# Interface mutations in a nanobody designed against arsenate reductase

The target was a Pseudomonadota protein annotated as arsenate reductase, possibly a single domain of it. The site combined a helical face, bearing both basic and small nonpolar side chains, with neighbouring strands and loops.

Target sequence: MQLTPEQLFRLLSDPTRLRCIMLLQSEGSLCVCELTAALDIVQPKVSRHLATLRAAGLVVDERRGQWVHYRLPDNLPVWVQEILKATVHGHDDRTERERLAAMPARPFTIDRQSA

Starting nanobody: EVQLVESGGGVVQPGGSLRLSCAASGFISDRDIMYWYRQAAGIERELIASIYGANDIYYVDSVKGRFTISRDNSENTMYLQMNSLRAEDTGLYYCAKPDITPDNLFIDDEERLFVWGQGTLVTVSS

Folding the sequences together gives this model.
Amino acid sequence: MQLTPEQLFRLLSDPTRLRCIMLLQSEGSLCVCELTAALDIVQPKVSRHLATLRAAGLVVDERRGQWVHYRLPDNLPVWVQEILKATVHGHDDRTERERLAAMPARPFTIDRQSA
Amino acid sequence: EVQLVESGGGVVQPGGSLRLSCAASGFISDRDIMYWYRQAAGIERELIASIYGANDIYYVDSVKGRFTISRDNSENTMYLQMNSLRAEDTGLYYCAKPDITPDNLFIDDEERLFVWGQGTLVTVSS
Repeated sequence: MQLTPEQLFRLLSDPTRLRCIMLLQSEGSLCVCELTAALDIVQPKVSRHLATLRAAGLVVDERRGQWVHYRLPDNLPVWVQEILKATVHGHDDRTERERLAAMPARPFTIDRQSA
Repeated sequence: EVQLVESGGGVVQPGGSLRLSCAASGFISDRDIMYWYRQAAGIERELIASIYGANDIYYVDSVKGRFTISRDNSENTMYLQMNSLRAEDTGLYYCAKPDITPDNLFIDDEERLFVWGQGTLVTVSS
């Protein structure tokens, strides 16, 4: 991954992409269903932003059973990791986290618990 | 440069079925999100279905249960199986994709910047 700082800040200047990254930072991994619910944004828009983030190397997808989950890569450069950690302090995701907690059935949470 | 060409439109009676194809001139992978849109006369183009990977599939409520989106990446083709067609399904059907690459990361949510096909006409009438 060869992100420049300019590219990183341009990617994160979009509110949807920023909110996705901040949720993945705090939750570890989420499926598109969970991201859609947390962000309260229609699924095709969320999926498009995930595709952009993946093309840039800021997220990876992995299959867990029948579902695809998104997470931050393990190999992010240290300077990117530090920017994301610092950004958490300026970012309020309480509403998104409340929506996520209020999902009536998170089928992926059930799968994680049974593993 | 990828080009998209739709086919499979035609005239069909209510309750009938059609299968639309969207052929791409270049490589299409599971990492490409692809869309079906439709446009009825006098109405703005509306998103009706999308597919990303194997399990990230979306349908607008008016077609859910009747339409099925699928893709065959070995043939660079996306499909829309339309069953139980109704008169309100009449319109011009387009496939589309954003052109996201490492060199073109900043395609905003401007649908006009997508790669679009010319459309295929579906007419549902008795």

All structures and effects were computed rather than measured, by comparing predicted interfaces. Each trial mutated the best design so far, the incumbent, and was judged against it. Residues are numbered sequentially along each chain, not by an antibody scheme.

## The central helix and its flanks

Trial 1 combined I57T in CDR2 with I100V and P102A in CDR3 and was predicted to be tolerated, with no clear gain, so the starting design remained the incumbent. In a shifted pose, binder residue 57 lost its backbone hydrogen bond to target Gln43. Residue 100 moved from target Ala51 to Thr52 and Ala55, and Ala102 reached target Met1. Gains and losses may have cancelled.

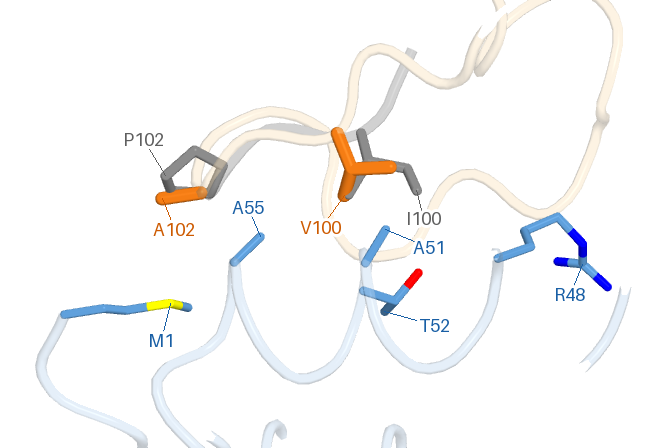
I100V and P102A near target Met1, Ala51, Thr52 and Ala55, with old side chains gray, new ones orange and target residues blue. Only one of the repeated predictions is pictured each time, with dashes for its possible hydrogen bonds; only those that persist from model to model count as bonds in the text.

In trial 2, S50W in CDR2 and D109Y in CDR3 were expected to reduce affinity sharply. Binder Ser50 had only grazed target Pro44, while Asp109 had formed a salt bridge with target Arg48. The variant could not be placed reliably, leaving crowding by tryptophan and loss of the charge pair as possible causes.

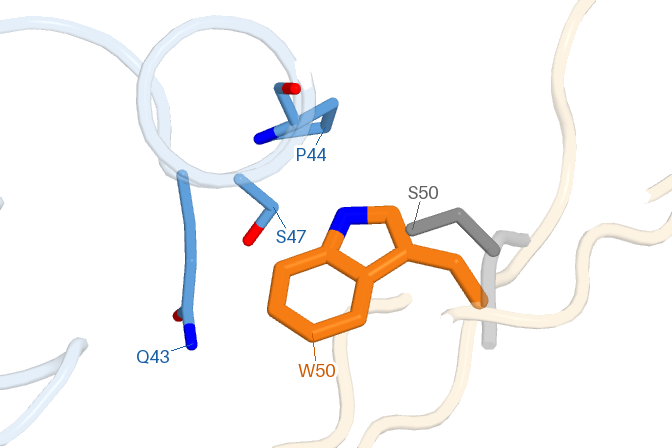
S50W beside target Gln43, Pro44 and Ser47.

Y52K in CDR2 and I107L in CDR3, paired in trial 3, were predicted to be severely damaging. Binder Tyr52 had rested against target Ala51 and Tyr70 and hydrogen-bonded to Arg54, whereas Ile107 had no consistent contact. No dependable pose emerged, but replacing a ring with a positive charge beside an arginine was plausibly unfavorable.

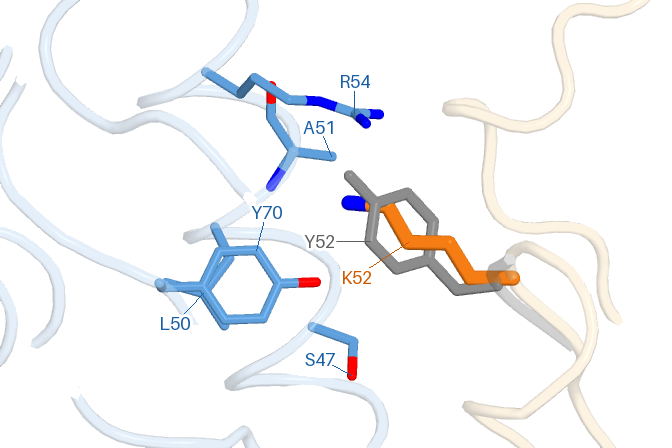
Y52K, laid onto the earlier design's pose, with target Ala51, Arg54 and Tyr70.

Trial 4 introduced R31S in CDR1 with I57T and was expected to enhance affinity, so this variant became the incumbent. Binder Arg31 had formed a salt bridge with target Asp61 but lay close to the similarly charged Arg54. Serine hydrogen-bonded to Asp61 and kept the backbone bond to Arg54, presumably without the repulsion. Binder Thr57 only brushed target Gln43, which gained a hydrogen bond from binder Ser50. Neither mutation was tested alone.

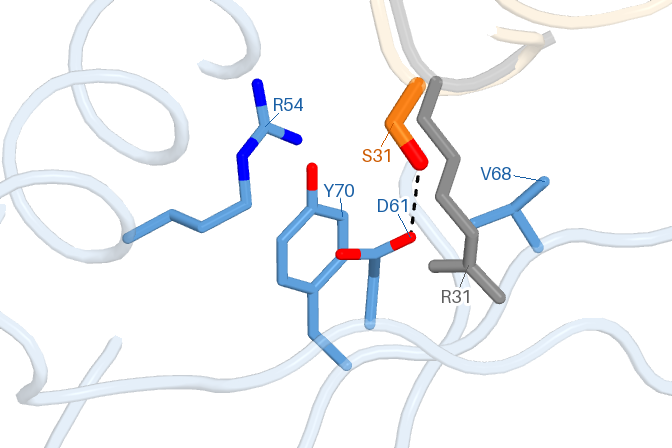
R31S with target Arg54 and Asp61, the old binder laid onto the new pose.

For trial 5, Y52F and the CDR3 mutation F106P were predicted to be damaging. Without its hydroxyl, binder residue 52 lost a hydrogen bond to target Tyr70, although the ring still packed there in a shifted pose. Binder Phe106 had covered target Gln7, Arg10 and Leu11 on the N-terminal helix, which proline scarcely reached. Either loss could have mattered.

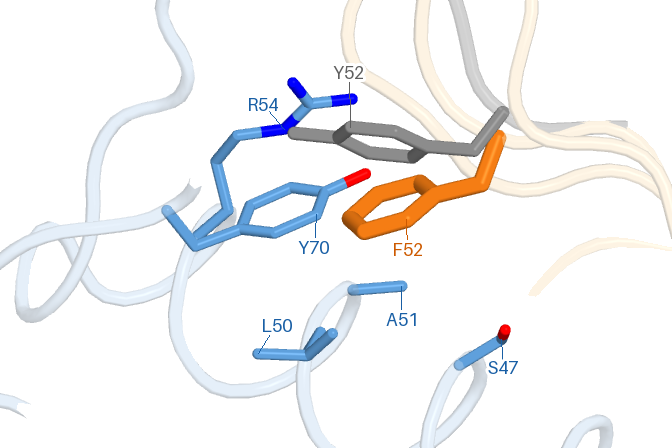
Y52F with target Leu50, Ala51, Arg54 and Tyr70, the old binder laid onto the new pose.

The CDR2 mutations S50Y and Y58L of trial 6 were expected to reduce affinity. Binder Ser50 had hydrogen-bonded to target Gln43, and Tyr58 had lain across target Val42, Gln43 and Pro44. The variant's placement was uncertain. As in trial 2, a large ring may not have fitted at position 50, though the smaller residue at 58 could also have been responsible.

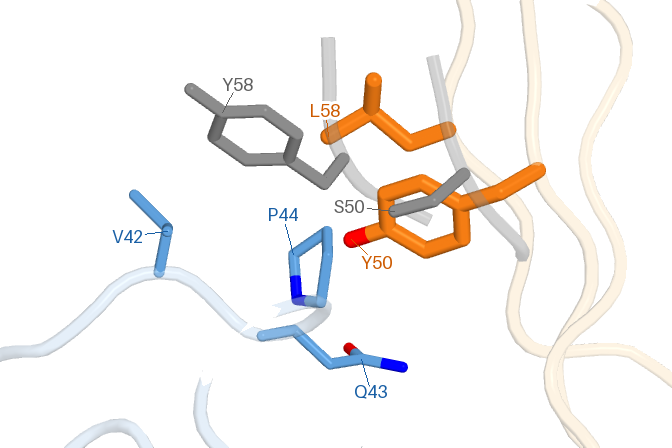
S50Y and Y58L beside target Val42, Gln43 and Pro44.

## The strands and adjoining surface

Trial 7 placed S31D and I33M in CDR1, a pair predicted to be damaging. Binder Asp31 kept the backbone bond to target Arg54 but replaced the hydrogen bond to target Asp61 with a close approach of negative charges, a likely penalty. Binder Met33 stayed on target Ser47 while exchanging Pro44 for Gln43.

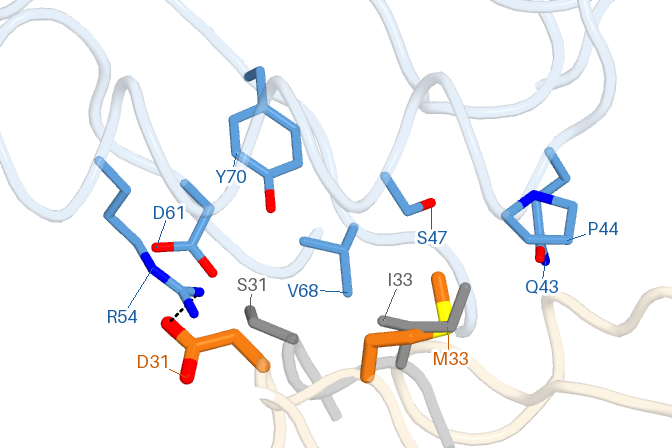
S31D and I33M with target Gln43, Pro44, Ser47, Arg54 and Asp61.

In trial 8, D30S in CDR1 and G53S in CDR2 were predicted to be advantageous, and both were carried forward. Binder residue 30 traded its salt bridge with target Arg63 for packing and a backbone hydrogen bond. Ser53 bonded to the backbone of target Gln66, where glycine had made no lasting contact, and binder Asp32 gained a salt bridge with target Arg54. Small polar residues appeared to suit this edge of the site.

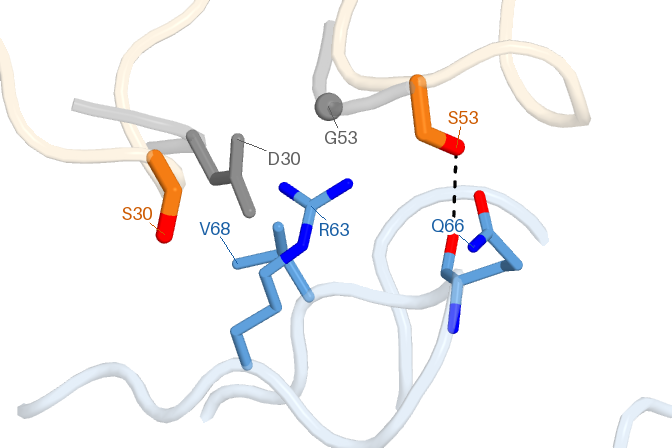
D30S and G53S beside target Arg63, Gln66 and Val68.

Trial 9 paired the reversion S31R with L105I in CDR3 and was expected to reduce affinity. Binder Arg31 regained its salt bridge with target Asp61 and packed along Glu62, Arg63 and Val68. Residue 105 kept target Thr52 but left Ala55 and Ala56 for Leu11. These contacts did not readily explain the decline, although confining a long, charged side chain may have been costly.

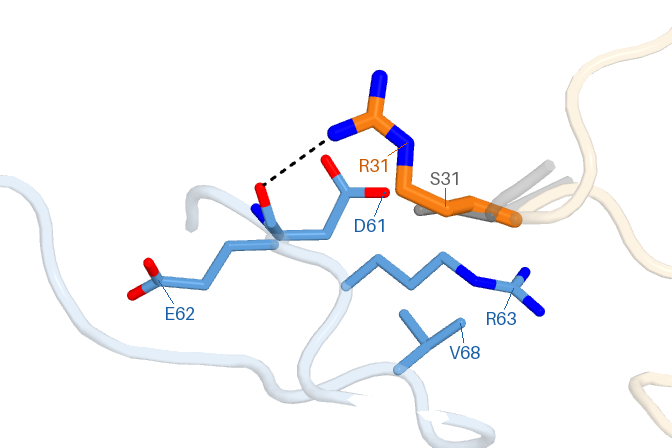
S31R with target Asp61, Glu62, Arg63 and Val68.

S53E and D56L, made together in CDR2 for trial 10, were predicted to be highly damaging. Binder Glu53 formed a salt bridge with target Arg63, but the bond to target Gln66 disappeared, as did binder Ser30's hold on Arg63. Leu56 packed against target Val32, Cys33 and Gln43 without aspartate's hydrogen bonds to Gln43. The new contacts apparently could not replace the polar network.

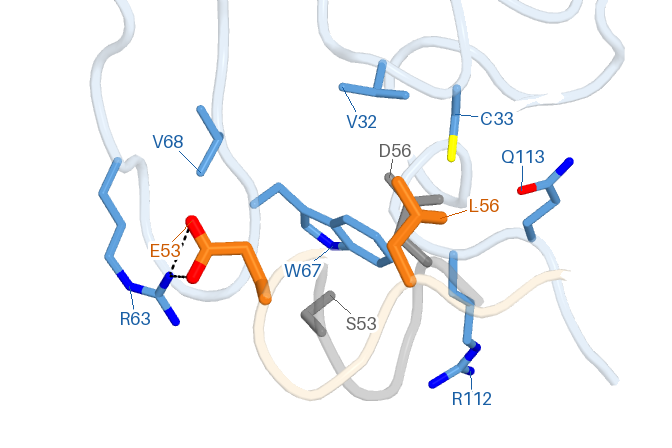
D56L and S53E with target Val32, Cys33, Arg63, Trp67 and Val68.

## The helical face and the CDR2 edge

In trial 11, the CDR3 mutations T101S and F106D were expected to reduce affinity greatly. Binder Thr101 had made only marginal contact with target Ala55, while Phe106 had packed against target Gln7, Arg10 and Leu11. No reliable complex was obtained. Loss of the ring seemed the likelier cause, since aspartate offers little nonpolar surface.

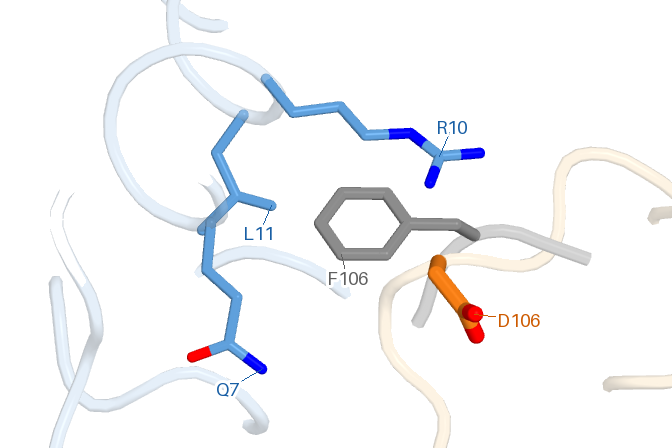
F106D, laid onto the earlier design's pose, with target Gln7, Arg10 and Leu11.

Trial 12 combined P98L and L105I in CDR3 and was predicted to be advantageous, giving a new incumbent. Binder Pro98 had hardly reached target Ala51, whereas leucine packed against target Arg48. Ile105 contacted target Met1, Leu11 and Thr52, giving up Ala55 and Ala56, and binder Tyr52 gained a hydrogen bond to target Asp61. Because L105I had also appeared in trial 9, its partner mutations probably accounted for the opposite outcomes.

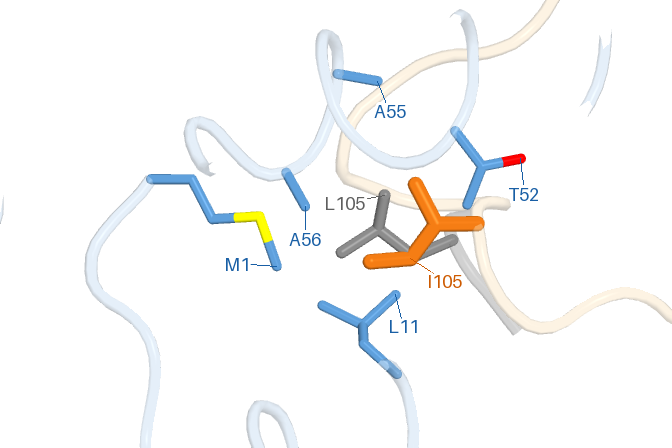
L105I among target Met1, Leu11, Thr52, Ala55 and Ala56.

With F106K and E110Q in CDR3, trial 13 was predicted to be severely damaging. The mutations removed the ring lying on target Gln7, Arg10 and Leu11 and the charge pairing with target Arg48. The pose was unresolved, but lysine may also have been repelled by Arg10.

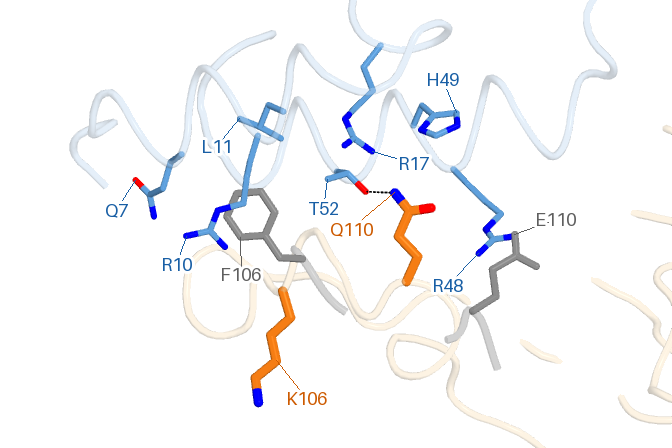
F106K and E110Q with target Gln7, Arg10, Leu11 and Arg48.

Trial 14 introduced Y52K and N55V in CDR2, and a large reduction in affinity was expected. Binder Tyr52 had hydrogen-bonded to target Arg54 and Asp61 amid broad packing, while lysine only touched target Val68 and bonded to Tyr70. Val55 still packed against target Gln66 and Trp67 but lost asparagine's bond to the Gln66 backbone. Together with trial 3, this suggested that lysine was a poor substitute at position 52.

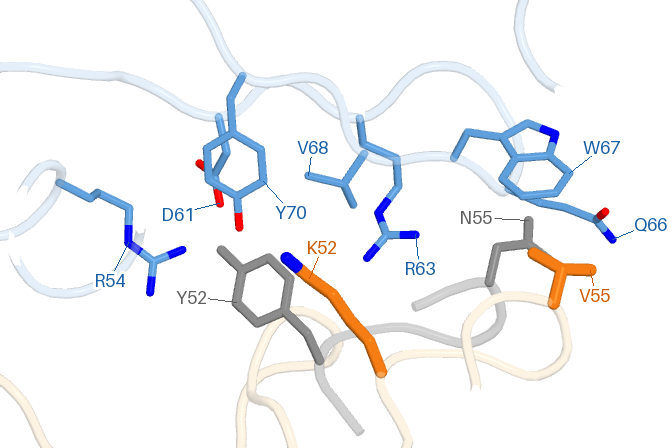
Y52K and N55V with target Arg54, Asp61, Gln66, Trp67, Val68 and Tyr70.

The CDR3 mutations D99N, I107D and E110W of trial 15 were expected to enhance affinity, and all entered the incumbent. Binder residues 99 and 107 made no persistent contact before or after. Trp110 gave up the salt bridge with target Arg48 to lie across Lys45, Arg48 and His49, while binder Ile33 and Tyr35 also engaged Arg48. An indole can pack well against long basic side chains, which may explain the gain, although E110W was not isolated.

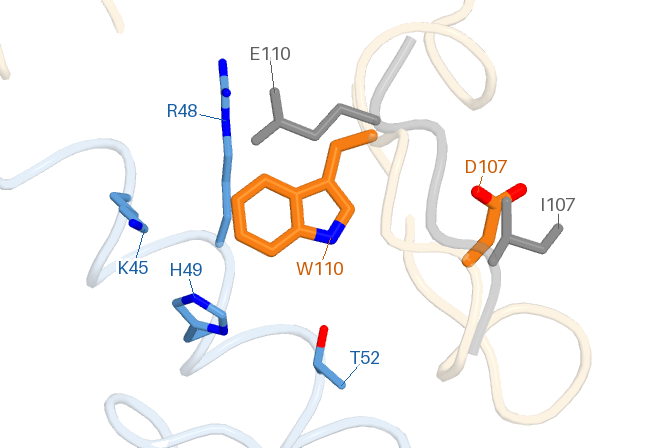
E110W and I107D with target Lys45, Arg48, His49 and Thr52.

Trial 16 coupled N55G with the reversion W110E and was predicted to be strongly damaging. Binder Glu110 recovered the salt bridge with target Arg48 but lost Lys45 and His49. Gly55 gave up a hydrogen bond to the backbone of target Val68 and most contact with Trp67. The result fitted a preference for tryptophan at 110, though glycine may have contributed.

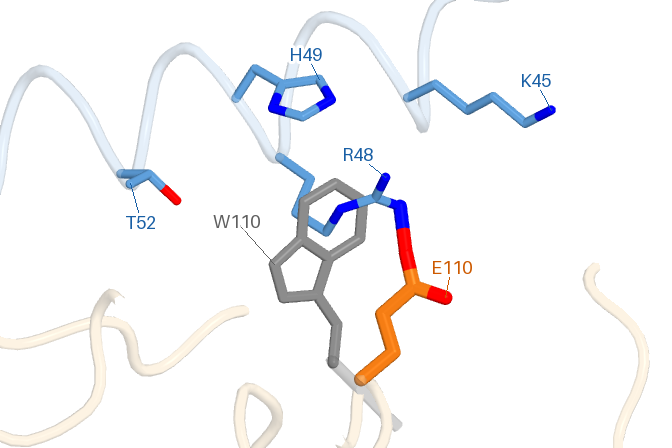
W110E beside target Lys45, Arg48, His49 and Thr52.

In trial 17, I33Q in CDR1 and Y58L in CDR2 were expected to reduce affinity substantially. Binder Ile33 had packed against target Ser47 and Arg48, and Tyr58 against target Val42 and Pro44. With no trustworthy pose for the variant, disruption of this packing remained an inference.

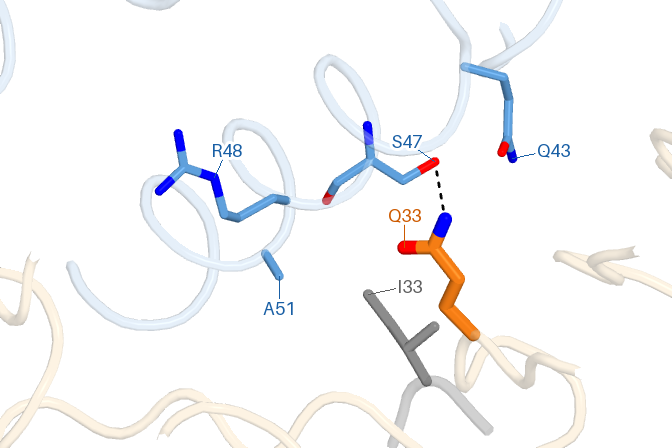
I33Q with target Gln43, Ser47, Arg48 and Ala51.

## The whole interface

The best design was that of trial 15, carrying D30S, R31S, G53S, I57T, P98L, D99N, L105I, I107D and E110W. Its interface was modelled with confidence, and it was predicted to be a large improvement on the start.

Final nanobody: EVQLVESGGGVVQPGGSLRLSCAASGFISSSDIMYWYRQAAGIERELIASIYSANDTYYVDSVKGRFTISRDNSENTMYLQMNSLRAEDTGLYYCAKLNITPDNIFDDDWERLFVWGQGTLVTVSS

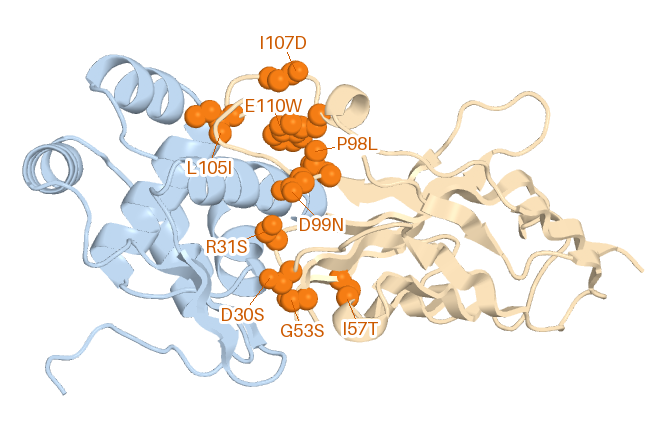
The final complex, with the target pale blue, the binder pale orange and side chains that differ from the start as orange spheres.

Because mutations came in groups, preferences at single positions remained inferences. The predictions favored aromatic binder residues across the site: Phe106 on target Gln7, Arg10 and Leu11; Trp110 on target Lys45, Arg48 and His49; Tyr58 on target Val42 and Pro44; and Tyr52, which also hydrogen-bonded to target Arg54 and Asp61. Aliphatic residues at binder positions 33, 100 and 105 completed the packing on the helices. Compact polar residues were favored elsewhere, with binder Ser30, Ser31, Ser53 and Asn55 near the strands and Asp56 at target Gln43 and Ser47.

The predictions disfavored variants with bulky rings at binder position 50, either charge at 31, lysine at 52, or no ring at 58 or 106. Adding a salt bridge was no assurance of better predicted affinity, particularly when packing or hydrogen bonds were given up for it.